Designing a minibinder for an archaeal HTH bat-type domain

How does a small helical protein grip a surface that is oily in the middle and polar around the edges? That is the problem posed by this HTH bat-type domain-containing protein from a Euryarchaeota archaeon. Its leucines, prolines and methionine offer nonpolar contact, while nearby charges and backbone groups need partners if they are to give up water.

Target sequence: MSSLRFLQLKATPEQAKLLPGNQLMDIFDQFETISTISIKGVFPELLFRVTFKNPKALEQFDQLAAFEITEILEKNDVSALLTAYTKGPVPMLIHSNPETWIHTPSTISKHSGLFLTVLGTTKGLKKFRDEILQLLPPSIKISISKNLKGRSIAAPKLPKRRGEIVRIAVKNGYYQSPRKCKQRDLAEILGIKQGTVAEHLQYAESSIMSSWVNQSK

Starting binder sequence: MEELKEKIRELLKKVGFTDEEIEEIVGEVEEFIKGLKKPQETLWAFAYTMVLAAVRLKPGVDVDEYKDDLKELRETVKEFFKKYVKENQ

Backbone model:
Amino acid sequence: MSSLRFLQLKATPEQAKLLPGNQLMDIFDQFETISTISIKGVFPELLFRVTFKNPKALEQFDQLAAFEITEILEKNDVSALLTAYTKGPVPMLIHSNPETWIHTPSTISKHSGLFLTVLGTTKGLKKFRDEILQLLPPSIKISISKNLKGRSIAAPKLPKRRGEIVRIAVKNGYYQSPRKCKQRDLAEILGIKQGTVAEHLQYAESSIMSSWVNQSK
Amino acid sequence: MEELKEKIRELLKKVGFTDEEIEEIVGEVEEFIKGLKKPQETLWAFAYTMVLAAVRLKPGVDVDEYKDDLKELRETVKEFFKKYVKENQ
Repeated sequence: MSSLRFLQLKATPEQAKLLPGNQLMDIFDQFETISTISIKGVFPELLFRVTFKNPKALEQFDQLAAFEITEILEKNDVSALLTAYTKGPVPMLIHSNPETWIHTPSTISKHSGLFLTVLGTTKGLKKFRDEILQLLPPSIKISISKNLKGRSIAAPKLPKRRGEIVRIAVKNGYYQSPRKCKQRDLAEILGIKQGTVAEHLQYAESSIMSSWVNQSK
Repeated sequence: MEELKEKIRELLKKVGFTDEEIEEIVGEVEEFIKGLKKPQETLWAFAYTMVLAAVRLKPGVDVDEYKDDLKELRETVKEFFKKYVKENQ
């Protein structure tokens, strides 16, 4: 019987600092594994989405012995989408196991720690679990279930102008706690009335919150 | 380094790898270790898993037959990294 399950592993930021891949936390704000591209020998080529404070992070990544960038598909000042071969133990264990596959969400970040998702048969996942426990601190907890938790949520589409207003609001700390600016400050930056800012943000908030509720079930 | 490489060769020969295959795997492990700019003990898992994955992917091999050999290698790799980190700090 080859029914599929999800193995999910969660490590706090403190626990993740003890893991073999912790160097990525020093380089990136978030490092996400999206999918497999190819395999060369024992080394998988994977698709990654990364975020950073400075594009210099990509140079630091390229200098790591464990990664070989093959293509940069998208890049801006704070993020990139790229492919790379990896010598990481987790990807190698998954891809050398014919009954397991990397799955989303699989991320490491300074803020949230490690979240790993592996799709596979019960037999494949139990074998992977036993192997990974030999490589990790014993305090790391692992679950195997039919239910995928922490799935990715697509952002809703916003009209272009509304999106611009949201970006400026986020950039200026309007959505921080406590807020770092007022709607009047945003209105001044944007050259529009405060009431117009309020209306755009109200519609954006409604759209985003509804989308989150609808997708996070 | 030479002691670790010889340990890997012994295991891979026992499993049935050819001399050419063995030197390719040993070379990848050595290249990884020498390429480390900031060695850390936790990086032992990278080197060990290269060998484990190679054994697992070898056609016709039952990995469980080499379970004790792989365990011995794991401890050897761990000890190597403890020394290597100390010598490079």

Every structure and binding outcome here is computed rather than measured.

The binder's third helix lies across the target's Pro20, Pro89, Met92 and Leu93, and its second helix meets the target's Phe43, Ala65, Ala66 and Lys87. All substitutions are in the binder, and each trial modifies the running best, initially the starting design.

1. Is the variant with E28K and R56S worth synthesizing for tighter binding? No, it is predicted to bind far worse. Binder Glu28 pairs with target Lys87, which lysine cannot do. Binder Arg56 forms a salt bridge with target Glu131 and hydrogen bonds to Ser96 and the Leu93 backbone, whereas serine only grazes Ser96. Losing both charge pairs plausibly contributes.

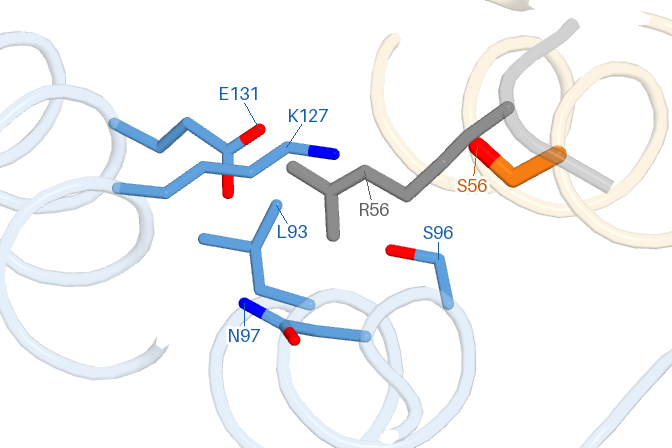
R56S near target Leu93, Ser96 and Glu131, with the old side chain gray, the new one orange and target residues blue. These views use one predicted model apiece and draw its polar contacts as dashes; only those that persist from model to model count as bonds in the text.

2. Assuming a variant with T42N and T49V were built, would it beat the running best? Yes, it is expected to, and both substitutions carry forward. Binder Thr42 hardly reaches the target, but asparagine hydrogen bonds to the target's Leu19 backbone. Binder Val49 keeps threonine's contacts with target Pro89, Met92 and Leu93, replacing a hydroxyl with a methyl that should suit these oily neighbours. Either change could supply the gain.

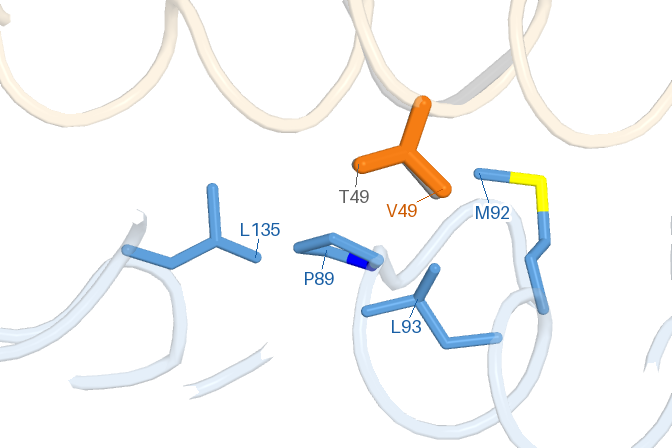
T49V among target Pro89, Met92, Leu93 and Leu135.

3. What do V49M and L57F do to affinity? They are predicted to reduce it sharply, and the complex cannot be modelled reliably. Beforehand, binder Val49 sits in the nonpolar centre and Leu57 rests against target Val42 and Ser96. Both replacements are larger, so crowding is possible, but there are no trustworthy new contacts to check.

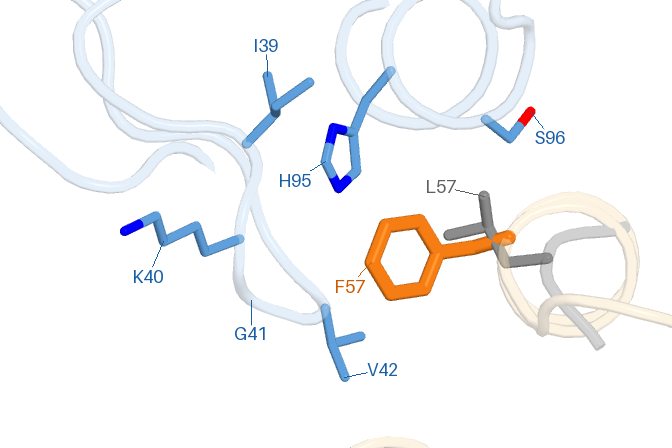
L57F with target Gly41, Val42, His95 and Ser96.

4. Do K37R and V49I damage the interface? Yes, predicted binding suffers greatly. In a binder loop, Arg37 exchanges lysine's faint contact with target Gln63 for a salt bridge to Asp26. Binder Ile49 gains target Leu135 but loses Met92. The binder shifts, giving up its Asn42 backbone hydrogen bond and Phe32's contacts with target Ala65 and Ala66. Even one extra carbon at position 49 may be awkward, though the arginine could also be responsible.

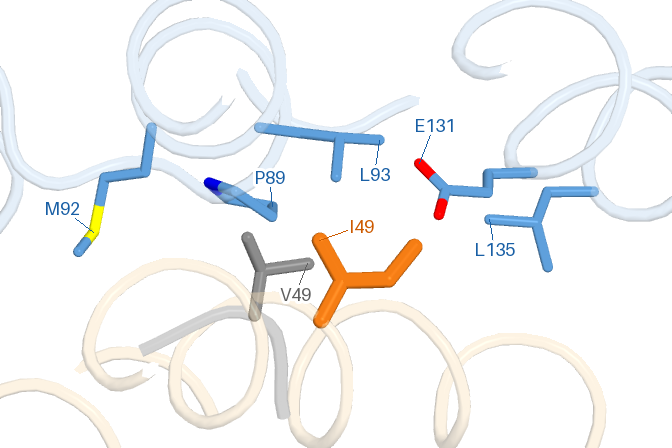
V49I beside target Pro89, Met92, Leu93 and Leu135.

5. Are Q40E and L52Y favourable for binding? Yes, the prediction is favourable, and both join the running best. Binder position 40 only brushes target Asn22 before and after. Binder Leu52 scarcely meets target Leu93, whereas tyrosine lies against it and hydrogen bonds to Glu131. A ring tipped with a hydroxyl suits this boundary between oil and charge, making it the likelier contributor. Binder Asp64 also gains a salt bridge to target Lys127.

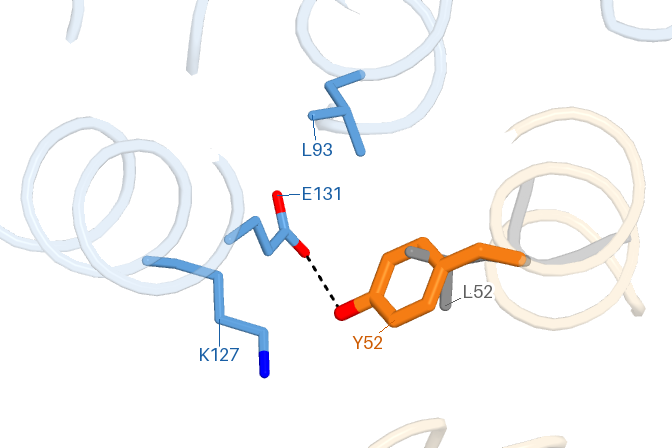
L52Y near target Leu93, Lys127 and Glu131.

6. Would a variant carrying A45M and L57N be worth making? No, its predicted binding is weaker. Binder Met45 keeps alanine's contacts with target Pro20 and Pro89 and adds Leu135, but binder Val49 loses Leu135. Binder Asn57 retains target Ser96 while giving up leucine's contact with Val42. The nonpolar losses may outweigh the gain in this setting.

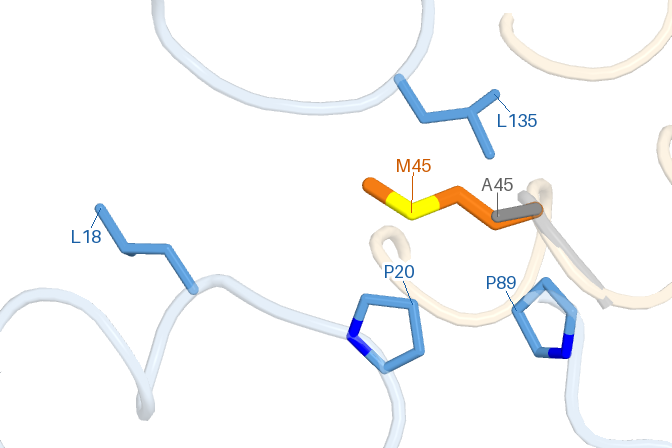
A45M near target Pro20, Pro89 and Leu135.

7. If built, would a variant with E28T, F32L, A45S and R56A outdo the running best? Probably not; it is expected to fall short. The binder moves, with Thr28 hydrogen bonding to the target's Ala65 backbone and Leu32 leaving target Ala65 and Ala66 for Pro20. Binder Ser45 abandons the target prolines for the Gln134 backbone. The salt bridges from binder positions 28 and 56 are gone, and the new hydrogen bonds apparently do not compensate.

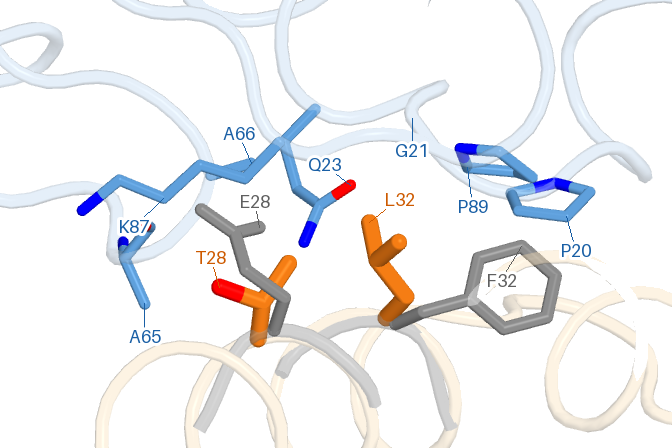
F32L and E28T near target Pro20, Ala65, Ala66 and Lys87, with the old binder overlaid on the new pose.

8. How do E28D, E40Q, F46N and A53L affect affinity? They lower it in the prediction. Binder Asp28 keeps its charge but, being shorter, loses target Phe43 and Lys87. Binder Gln40 picks up target Gln23, and Leu53 trades target Val42 for Met92, Leu93 and Ser96. Binder Asn46 exchanges phenylalanine's broad contact, from target Pro20 to Pro89, for Pro89 and a hydrogen bond to the Lys87 backbone. No single substitution can be blamed.

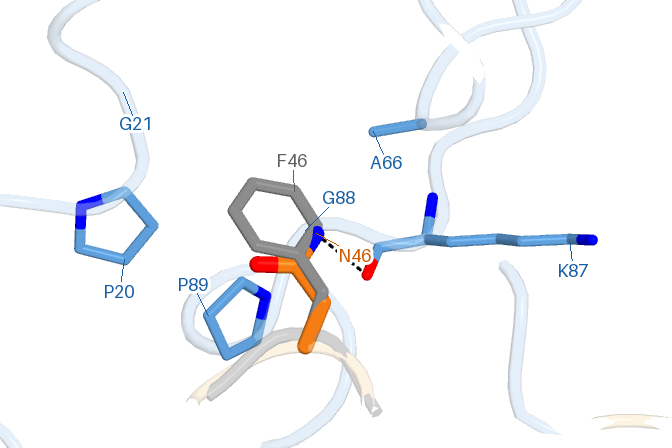
F46N near target Pro20, Lys87, Gly88 and Pro89.

9. Would A45Y and Y52R harm the interface? Yes, binding is expected to suffer badly. Binder Tyr45 leaves the target prolines that alanine touches and hydrogen bonds to Glu131. Binder Arg52 forms a salt bridge with that same glutamate but loses tyrosine's contact with target Leu93. The binder shifts and sheds its Phe32 contacts and Asn42 backbone bond, suggesting that satisfying one charge cannot repay a disturbed fit.

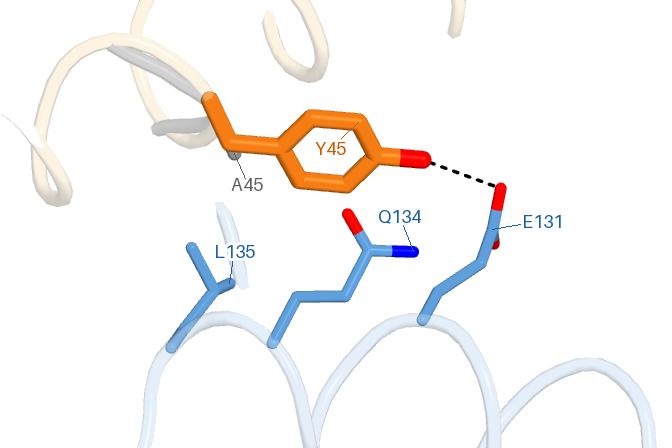
A45Y near target Glu131, Gln134 and Leu135, with the old binder overlaid on the new pose.

10. Is the combination of E40S, L43Q, A45V and Y52Q favourable? No, it is modelled as strongly unfavourable. Binder Ser40 has no lasting contact, and Gln43 loosens leucine's hold on target Gln23. Binder Val45 adds target Leu135 as Val49 loses it. Binder Gln52 only skims target Leu93 and Glu131, so losing tyrosine's ring and hydrogen bond is a likely cost.

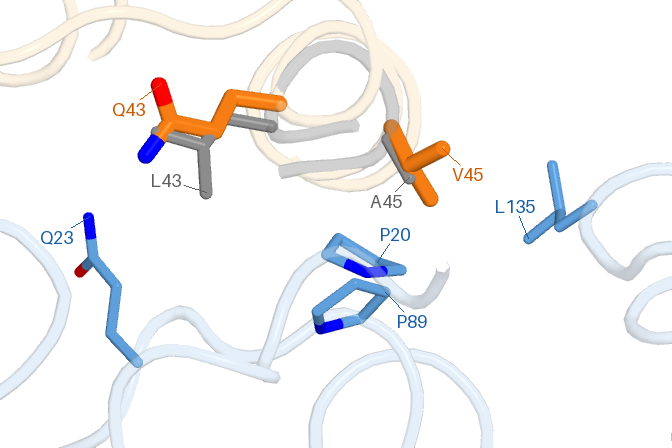
A45V and L43Q near target Pro20, Gln23, Pro89 and Leu135.

11. For tighter binding, is it worth synthesizing N42F with F46W? No, that variant is predicted to bind much worse. Binder Trp46 keeps phenylalanine's partners and adds target Phe67. Binder Phe42 touches target Leu18 but cannot make asparagine's hydrogen bonds to the Leu19 backbone and Asn22. Those lost bonds may matter, as may the bulk of two larger side chains.

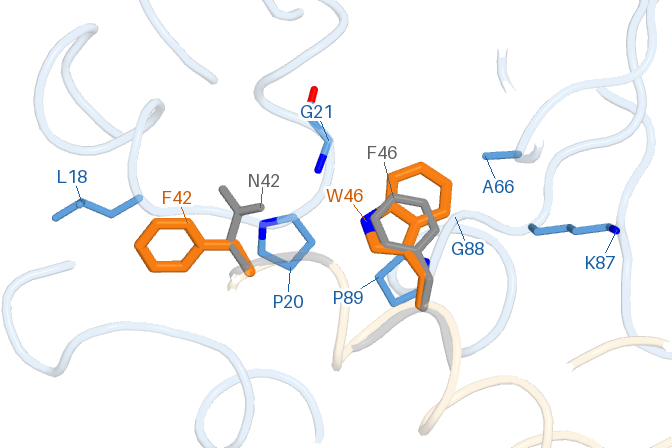
F46W and N42F near target Leu18, Pro20, Lys87 and Pro89.

12. Would a variant with E28M and L36V beat the running best? Probably not; it is expected to fall far short. Binder Met28 loses the salt bridge but spreads over target Phe43, Ala65, Ala66 and Lys87, while Val36 loses leucine's faint contact with target Ala65. The binder shifts, Phe32 leaves both target alanines, and the Asn42 backbone bond breaks. Methionine may be taking the place that Phe32 filled.

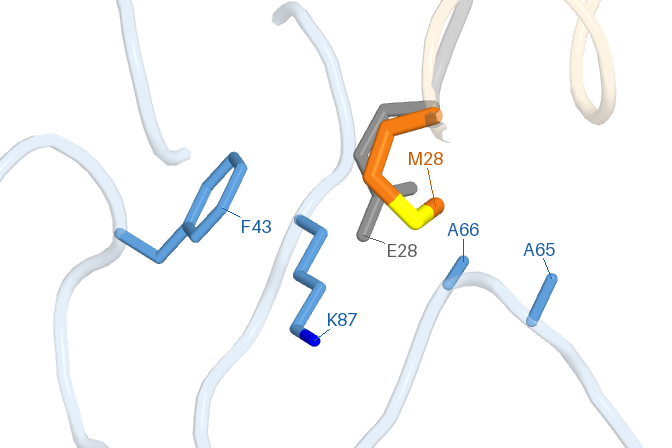
E28M near target Phe43, Ala65, Ala66 and Lys87, with the old binder overlaid on the new pose.

13. What happens to affinity with E40N, N42K, A45I and R56N? It is predicted to stay about the same, so none is kept. Binder Asn40 makes no stable contact, and Ile45 touches the same target prolines as alanine. Binder Lys42 hydrogen bonds to the target backbone at Lys17 instead of Leu19. Binder Asn56 loses the salt bridge to target Glu131 but hydrogen bonds to Ser96 and Lys127. Alternative polar contacts seem able to stand in at both positions.

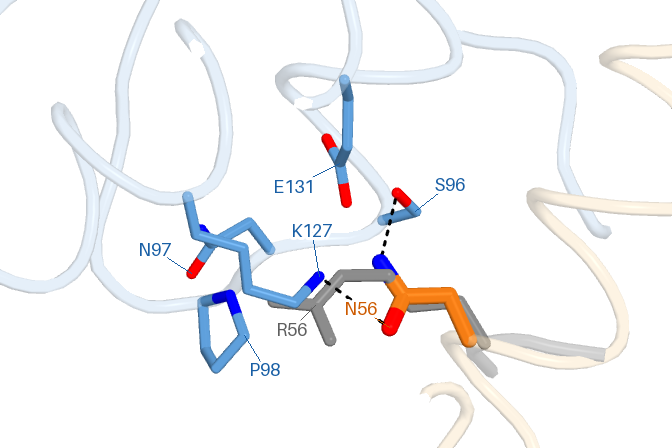
R56N near target Ser96, Lys127 and Glu131.

14. Do E28Q and R56I hurt the interface? Yes, modelled binding suffers. Binder Gln28 keeps target Phe43 but has no charge to pair with Lys87. Binder Ile56 touches target Ser96 without arginine's hydrogen bond or salt bridge, and binder Asp64 parts from target Lys127. An oily side chain seems ill suited to this polar edge, although position 28 may share the blame.

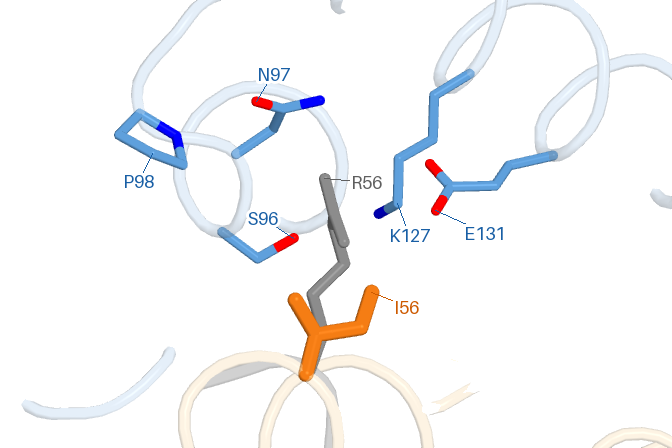
R56I near target Ser96, Lys127 and Glu131.

15. Are G35M, N42I, V49W and Y52R favourable together? No, they are predicted to be very unfavourable, and no dependable binding arrangement emerges. Binder Gly35, which just reaches target Ala65, grows a side chain, while the Asn42 amide and Tyr52 ring disappear. Tryptophan at binder position 49 may overfill the centre, consistent with the methionine and isoleucine trials, but no contacts can confirm it.

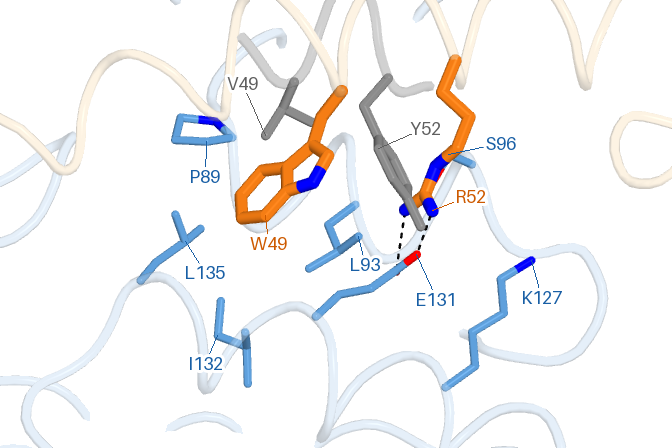
V49W and Y52R with target Pro89, Leu93, Glu131 and Leu135.

16. Is a variant with A45M, F46N, A54H and L57N worth synthesizing? Yes, it is predicted to bind better and becomes the running best. Binder Met45 adds target Leu135, and Asn46 replaces phenylalanine's broad contact with a hydrogen bond to the target's Lys87 backbone while still touching Pro20 and Pro89. Binder His54 rests on target Val42, which alanine hardly reaches and Asn57 gives up. Binder Glu28 loses its salt bridge. Since A45M and L57N alone fell short in trial 6, adding F46N and A54H makes the difference, perhaps by leaving room beside Met45 and covering target Val42 again.

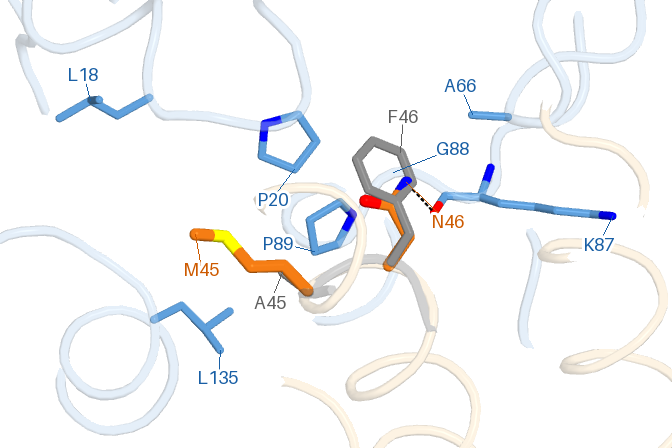
F46N and A45M near target Pro20, Lys87, Pro89 and Leu135.

The overall best comes from trial 16 and carries Q40E, T42N, A45M, F46N, T49V, L52Y, A54H and L57N. Its interface is modelled with confidence, and it is predicted to bind far better than the starting design.

Final binder sequence: MEELKEKIRELLKKVGFTDEEIEEIVGEVEEFIKGLKKPEENLWMNAYVMVYAHVRNKPGVDVDEYKDDLKELRETVKEFFKKYVKENQ

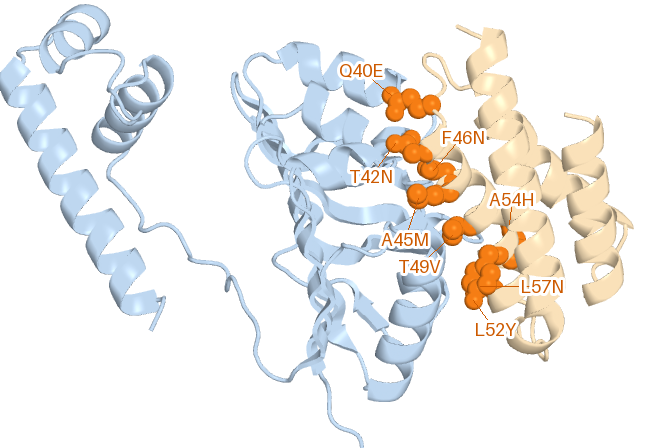
The final complex, with the target pale blue, the binder pale orange and side chains that differ from the start as orange spheres.

So what does this target want? The predictions favor a closely fitted nonpolar centre, with a compact valine at binder position 49 against target Pro89, Met92 and Leu93, and binder Met50 against target Phe43, Lys87 and Met92. Every variant with a larger residue at 49 fares far worse, though always alongside other substitutions. Binder Met45, Asn46, His54 and Asn57 are favored as a set and should not be assumed to help separately.

At the edges, the predictions favor hydrogen bonding. Binder position 42 suits a donor that reaches the target backbone, position 52 a tyrosine spanning target Leu93 and Glu131, and position 56 arginine or perhaps asparagine beside target Ser96 and Lys127. Glutamate remains the preferred choice at binder position 28, even though its salt bridge appears dispensable. The predictions argue against oily residues at binder positions 42 and 56, loss of the ring at 52, and new contacts that come at the price of moving binder Phe32 off target Ala65 and Ala66.